# Shaping a nanobody for a dihydroneopterin aldolase/epimerase domain

A cysteine sits on a helix in this binding site, with charged side chains nearby and the protein's C-terminal tail alongside. The target is a dihydroneopterin aldolase/epimerase domain-containing protein from Pseudomonadota, and the binder is a 119-residue nanobody. All structures and effects on binding here are estimates from computation, and none is measured.

Target sequence: MNAQAYIELRDLSLKTQIGTYGIHDTKPKVHLLDITLGIDANQVLISSDAMVHIFDYDPLIAEIDRLAQDGHYETQERLMTRIACACVVYSEIKTIELCLRKAPVHNDSGSLGVRLLLNEASTNHLRNSALPKPHQN

Starting nanobody: QVQLVESGGGLVQAGGSLRLSCAASGYTSDILIMGWYRQAPGKERELVAGIAWSSGRTYYADSVKGRFTISRDNAKNTVYLQMNSLKPEDTAVYYCAARTYDSIEAYYWGQGTQVTVSS

Co-folded model of the target and the binder:
């Protein structure tokens, strides 16, 4: 079966401090995160109505909120990197798409963000760097 | 940076139990995963157990499943390894290890604690 399944989080407002702004600079009012997580279709097409059969994403969302508030970030990219690392802890996640954006950015309008797409190969590469390995040299 | 201090090692007879502790200090909010590795003389350092810090997900080597339990105490920034039904083959230096969001390709290591299981 070639079914595709996703968990989608849209417009998550993050309480975070990113970037350095002078007293006359325009500072963004919001930081918003979108996440799309590719999962196995068996995590959606379940055989019975039980929590053991589904992916519990609540701990991941809590960790993202904690990471957003973990000090001052110079760049959006640093926070995005930490979020991606938090995601790969979950073996159910096959692909990761993140977009972190700030608004307003010009004439009291517009948003400016960074989008990251990790396909199955790059997601697995990051996971293999983060999780425990059977042997350590 | 993160510092790790192990305790709880010692000598025990086969079939016995020990509980190892690893206390983390420093920039502990950056911890992604903590765990235990062991190294017997003449062998490679090998994974024993790991725990993802925020989610509590656990990982075990096949050789210890059902006998060892890893756990954490978030308030104390401490990881425990409960080792039951110990065998002489479990004799090794046990190292606490941590990966952080800033250093996912390498571990921070504790000093190691000796576990000796006599027959």
């Amino acid at each position: 079966m070639n079914a595709q399944a996703y968990i989608e989080l849209r417009d998550l407002s993050l309480k975070t401090q990113i970037g350095t702004y002078g007293i006359h600079d325009t500072k963004p009012k919001v930081h918003l995160l979108d996440i799309t997580l590719g999962i196995d279709a068996n995590q959606v097409l379940i055989s019975s109505d039980a929590m053991v059969h589904i992916f519990d994403y609540d701990p991941l969302i809590a960790e993202i909120d904690r990471l957003a508030q973990d000090g001052h970030y110079e760049t959006q990219e640093r926070l995005m990197t930490r979020i991606a690392c938090a995601c790969v802890v979950y073996s159910e996640i096959k692909t990761i798409e993140l977009c972190l954006r700030k608004a307003p950015v010009h004439n009291d309008s517009g948003s400016l963000g960074v989008r990251l797409l990790l396909n199955e190969a790059s997601t697995n590469h990051l996971r293999n760097s983060a999780l425990p390995k059977p042997h350590q040299n | 940076q993160v510092q790790l201090v192990e305790s709880g090692g010692g000598l025990v007879q086969a079939g016995g139990s020990l509980r190892l502790s690893c206390a983390a200090s420093g920039y502990t909010s950056d911890i992604l995963i903590m765990g235990w590795y062991r190294q017997a003389p003449g062998k490679e350092r090998e994974l024993v157990a790991g725990i993802a810090w925020s989610s509590g997900r656990t990982y075990y080597a096949d050789s210890v499943k059902g006998r060892f339990t890893i756990s954490r105490d978030n308030a104390k920034n401490t990881v425990y390894l409960q080792m039951n039904s110990l065998k002489p083959e479990d004799t090794a230096v046990y190292y606490c290890a941590a990966r952080t969001y800033d250093s996912i390709e390498a571990y921070y290591w504790g000093q190691g604690t000796q576990v000796t299981v006599s027959s």

Numbering runs sequentially along each chain rather than following an antibody scheme. Mutations are always in the binder, whose three variable loops are CDR1, CDR2 and CDR3. Each design is built from and compared with the working design, the best one so far.

## Design 1: Y27D and S29I

Does the Y27D/S29I variant hold on to the target more tightly?

Result: Seemingly not; its predicted grip loosens. In CDR1, Tyr27 and Ser29 both hydrogen-bond to target Asp70, and the Ser29 backbone bonds to target Arg66. Asp27 finds no lasting partner, Ile29 only grazes target Arg82, and the binder shifts. Neither new side chain can donate a hydrogen bond to an aspartate, which may explain the loss. The starting nanobody remains the working design.

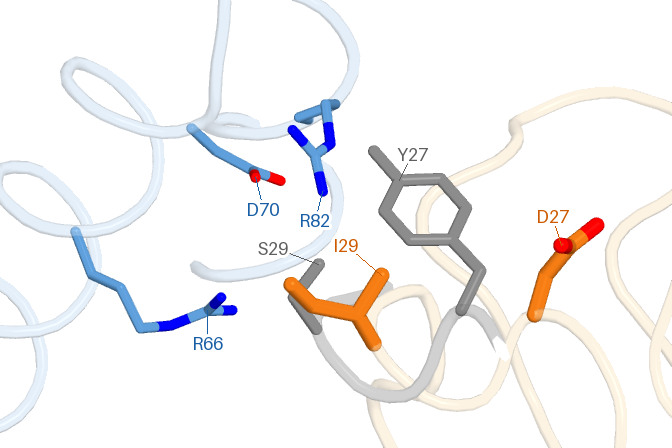
Y27D and S29I near target Arg66, Asp70 and Arg82, with old side chains gray, new ones orange and target residues blue. Each close-up shows one of several predicted models, with close polar atoms joined by dashes; the text follows the consensus of the predictions, so the two can differ.

## Design 2: D30S and Y101F

What consequence do D30S and Y101F have for binding?

Result: Predicted binding becomes far weaker. Asp30 in CDR1 forms a salt bridge with target Arg82. Tyr101 in CDR3 lies against target Leu67, Arg82, Cys85 and Ala86 and hydrogen-bonds to target Glu63. The variant has no reliable placement, so its contacts cannot be read. Losing the charge, the hydroxyl or both could be responsible. Both mutations are dropped.

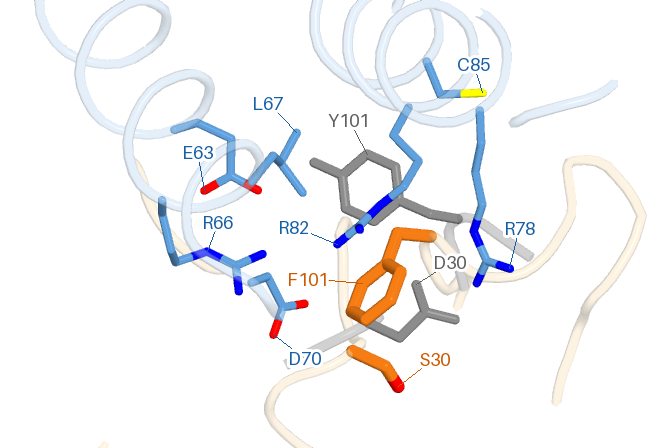
D30S and Y101F with target residues including Glu63, Leu67, Arg82 and Cys85.

## Design 3: A52V and I104V

Is the A52V/I104V variant better, worse or the same as the working design?

Result: Better, by prediction. In CDR2, Ala52 hardly reaches target Val89, whereas the larger Val52 rests against it. In CDR3, shortening Ile104 gives up contact with target Cys85, Ser129 and Ala130. The binder resettles, with its Ser55 hydrogen-bonding to target Tyr90 and its Tyr59 to the backbone of target Ser91. A snugger hydrophobic fit at Val89 is a plausible cause, though neither mutation is tested alone. This becomes the working design.

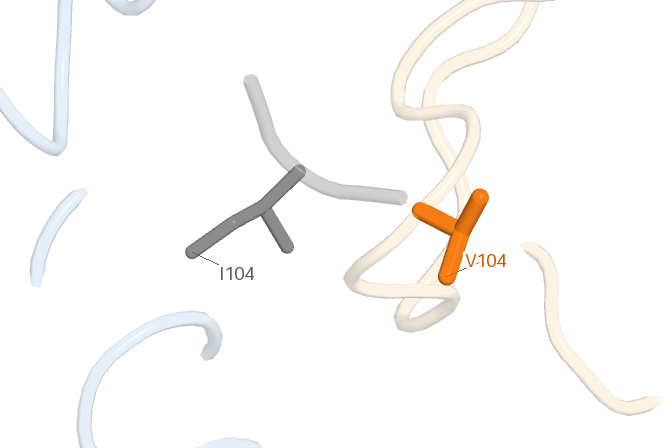
I104V, with the old binder laid onto the new pose and no target residue close enough to draw.

## Design 4: S54R and Y59D

Does the S54R/Y59D variant grip the target more tightly?

Result: Seemingly not; the modelled hold slackens. In CDR2, Ser54 touches target Glu63, but Arg54 lies against target Arg66, bringing positive charges together. Asp59 loses the hydrogen bonds that Tyr59 makes to the backbone of target Val89 and Ser91. Repulsion and lost bonding may both contribute, and neither mutation is kept.

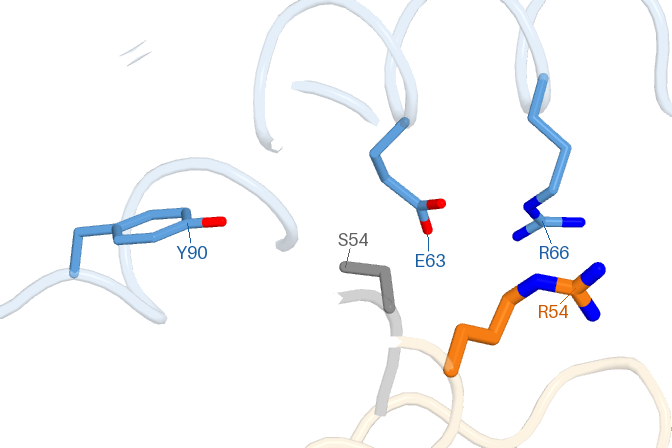
S54R with target Glu63, Arg66 and Tyr90.

## Design 5: S103G

What does S103G do to binding?

Result: Binding is predicted to weaken. Ser103 in CDR3 only brushes target Arg78, and Gly103 is just as loosely placed near target Thr81, Cys85, Leu126 and Ser129. However, binder Tyr101 loses its backbone hydrogen bond to target Arg78. Glycine's flexibility may unsettle the loop, so a residue with little contact can still matter. Ser103 stays.

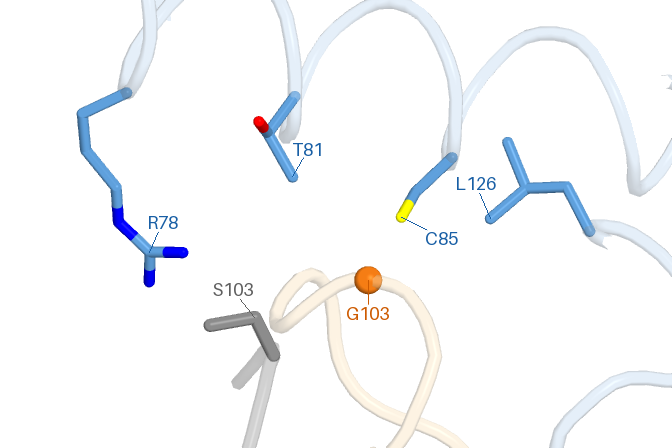
S103G with target Arg78, Thr81, Cys85 and Leu126.

## Design 6: V52L and S55T

How does the V52L/S55T variant compare with the working design?

Result: Far worse, in the prediction. Although longer than valine, Leu52 makes only glancing contact with target Val89. Thr55 loses Ser55's contacts with target Pro59 and Tyr90, including the hydrogen bond. The binder moves, and its Tyr59 lets go of the target backbone. Leucine may be the wrong shape here, but the two CDR2 mutations cannot be separated. Both are discarded.

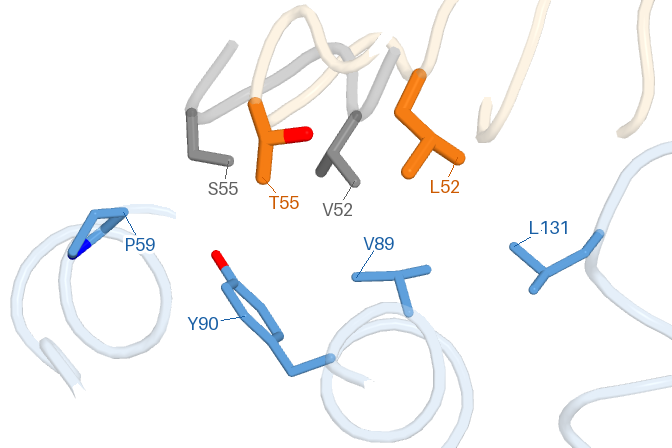
V52L and S55T with target Pro59, Val89, Tyr90 and Leu131.

## Design 7: S29A and R57G

Does the S29A/R57G variant hold the target more firmly?

Result: Seemingly not; its computed grip is looser. Ser29 is only marginally in contact in the working design, as is Ala29 in the variant. The clearer change is in CDR2, where Arg57 lies along target Tyr90 and forms a salt bridge with target Glu92. Glycine can do neither, which probably contributes to the loss. The working design stands.

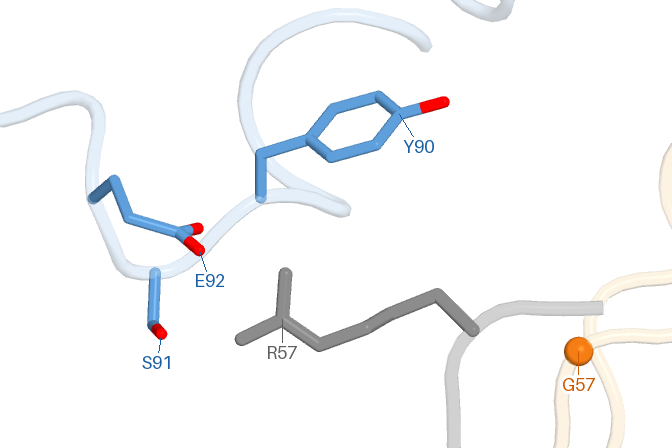
R57G with target Tyr90, Ser91 and Glu92.

## Design 8: L32W and V52M

What consequence do L32W and V52M have for binding?

Result: Expected binding becomes far weaker. Leu32 in CDR1 covers target Cys85 and Val89, and Val52 meets the same valine. With tryptophan and methionine in their places, no trustworthy bound arrangement emerges. The larger side chains may crowd this hydrophobic patch, though there are no dependable contacts to confirm it. Neither carries forward.

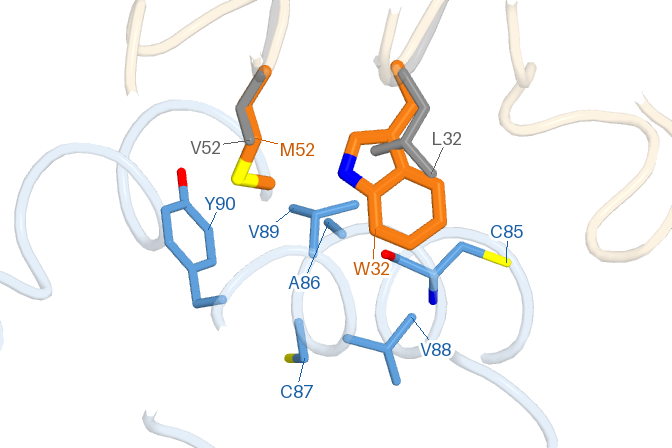
L32W and V52M laid onto the earlier design's pose, with target residues including Cys85, Ala86, Val89 and Tyr90.

## Design 9: R99K and Y107Q

Is the R99K/Y107Q variant better, worse or the same?

Result: About the same, as modelled. In CDR3, Arg99 hydrogen-bonds to the backbone of target Leu126 and Arg127. Lys99 bonds to the backbone of target Ser129 instead and lies along target Ala130, Leu131 and Pro132. Meanwhile, Gln107 gives up Tyr107's contact with that same leucine and proline. A gain and a loss may cancel. The working design is unchanged.

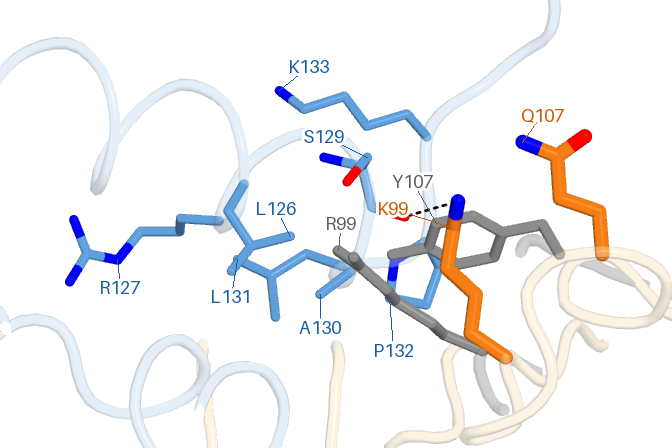
R99K and Y107Q with target Leu126, Arg127 and Ser129 through Lys133.

## Design 10: Y59F and Y107M

Does the Y59F/Y107M variant cling to the target more tightly?

Result: Seemingly not; the predicted hold weakens. Lacking a hydroxyl, Phe59 loses the hydrogen bonds to the backbone of target Val89 and Ser91 and makes no lasting contact. Met107 keeps target Pro132 but loses target Leu131. A ring alone appears insufficient at position 59, although either mutation could account for the result. Both tyrosines stay.

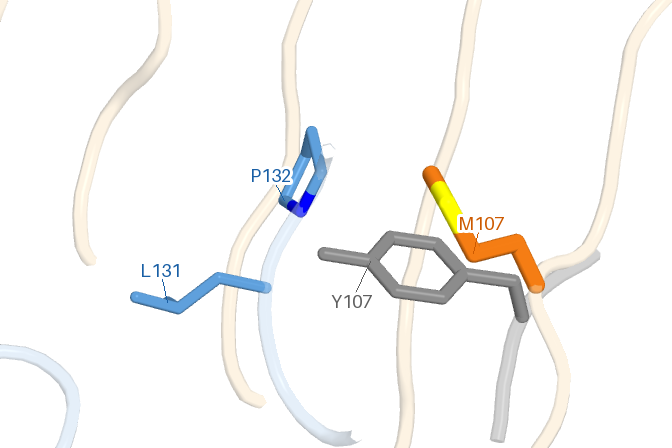
Y107M with target Leu131 and Pro132.

## Design 11: S54A and S55I

What effect do S54A and S55I have on binding?

Result: Predicted binding becomes stronger. Ala54 touches target Glu63 just as serine does. Ile55 gives up the hydrogen bond to target Tyr90 and the contact with target Pro59, but sets a larger hydrophobic surface against the tyrosine. As the binder repositions, its Tyr27 gains a hydrogen bond to target Arg78 and its Ser29 regains one to target Asp70, while its Tyr59 loses its bonds to the target backbone. The benefit may come from the new seating as much as from either side chain. This becomes the working design.

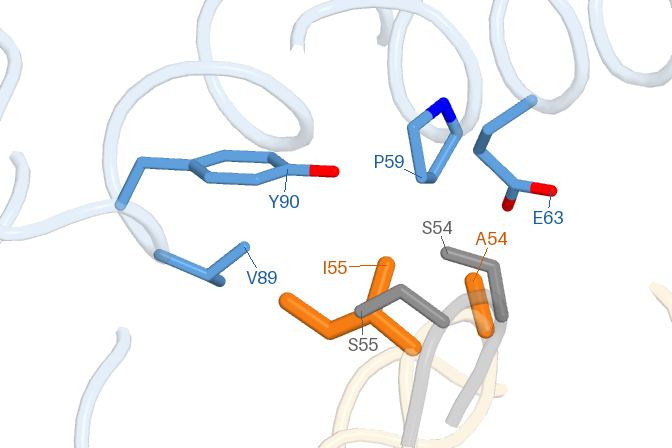
S54A and S55I with target Pro59, Glu63, Val89 and Tyr90.

## Design 12: Y59S

Where does the Y59S variant stand against the working design?

Result: Worse, by computation. Binder Tyr59 now rests against target Leu131 and Pro132, and serine loses both. The binder shifts, and its Ile33 leaves those residues too. With the aspartate and phenylalanine variants, this suggests that the position needs both tyrosine's reach and its hydroxyl, though only serine is tested alone. Tyr59 is retained.

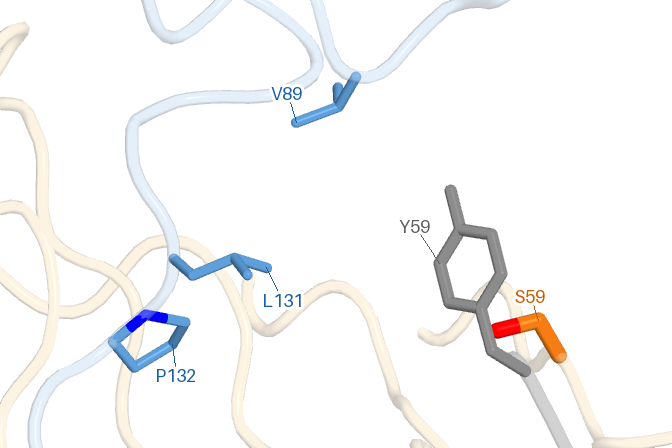
Y59S with target Val89, Leu131 and Pro132.

## Design 13: S29D and Y107L

Does the S29D/Y107L variant hold on more tightly?

Result: Seemingly not; its predicted grip loosens greatly. Asp29 keeps the backbone hydrogen bond to target Arg66 but faces target Asp70 with a like charge in place of serine's hydrogen bond. Leu107 loses Tyr107's bond to the backbone of target Lys133 and its contact with target Gln136. Framework residues Tyr37 and Arg45 of the binder also lose interactions with that glutamine. Repulsion and a looser target tail may add up. Both mutations are rejected.

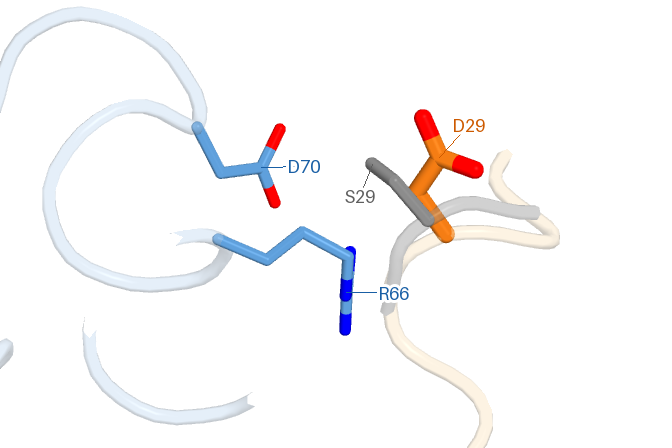
S29D with target Arg66 and Asp70.

## Design 14: Y27D and L32M

What consequence do Y27D and L32M have for binding?

Result: Modelled binding becomes far weaker. Asp27 loses Tyr27's hydrogen bonds to target Asp70 and Arg78. Met32 keeps leucine's contact with target Val89 and adds target Cys85, yet the binder shifts and its Ser29 and Ile33 lose partners. Both designs containing Y27D fare worse, which casts suspicion on an acid near target Asp70 without isolating it. The working design stays.

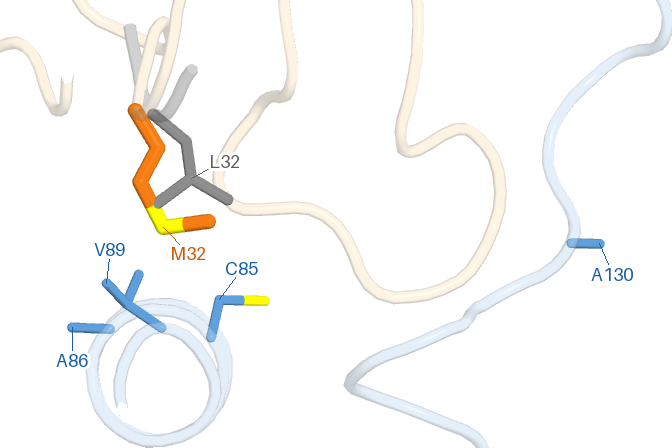
L32M with target Cys85, Ala86, Val89 and Ala130.

## Design 15: R99K

Is the R99K variant better, worse or the same as the working design?

Result: Better, according to the prediction. Here Arg99 hydrogen-bonds to the backbone of target Ser129 and Leu131 and touches target Ala130. Lys99 keeps the Ser129 bond and the Ala130 contact, and lies against Leu131 rather than bonding to it. The slimmer side chain may fit this stretch more comfortably, though the contacts differ too little to explain much. This mutation is isolated, so it earns the credit and is kept.

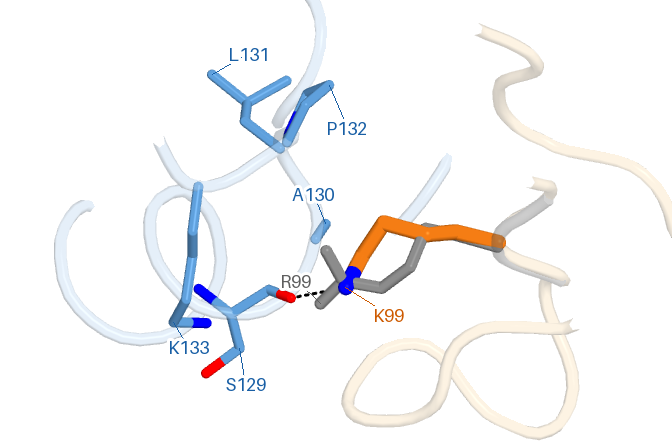
R99K with target Ser129 through Lys133.

## What this target wants

Design 15 is the best overall. It carries A52V, S54A, S55I, R99K and I104V, and is predicted to bind far better than the starting nanobody.

Final sequence: QVQLVESGGGLVQAGGSLRLSCAASGYTSDILIMGWYRQAPGKERELVAGIVWAIGRTYYADSVKGRFTISRDNAKNTVYLQMNSLKPEDTAVYYCAAKTYDSVEAYYWGQGTQVTVSS

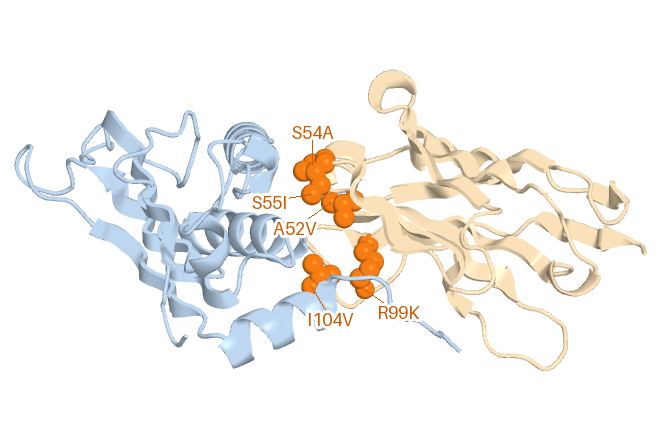
The final complex, with the target pale blue, the binder pale orange and side chains that differ from the start as orange spheres.

On the target's charged face, the predictions favor hydrogen-bond donors at binder Tyr27 and Ser29 for target Asp70, and acids at binder Asp30 and Asp102 for target Arg82 and Arg78. Binder Tyr101 spans the helical surface around target Cys85 and bonds to target Glu63, with Ser103 preferred to glycine further along its loop.

Around target Val89 and Tyr90, they favor moderately sized hydrophobic side chains at binder Leu32, Val52 and Ile55, beside a small Ala54. Binder Arg57 supplies the positive charge for target Glu92.

Along the target's tail, they favor binder Lys99, Tyr59 and Tyr107, with Ile33 against target Leu131 and Pro132. Binder Val104 reaches target Cys85 and Ala130 in the final model. The unmutated framework residues Tyr37, Arg45, Leu47 and Trp109 hold target Pro132 through Gln136.

The predictions disfavor acids facing target Asp70, arginine facing target Arg66, extra bulk at binder positions 32 and 52, glycine at 57 or 103, and replacing binder Tyr59 or Tyr101. Most of these lessons come from paired mutations, so the best-supported are the single changes: keep Tyr59 and Ser103, and use lysine at position 99.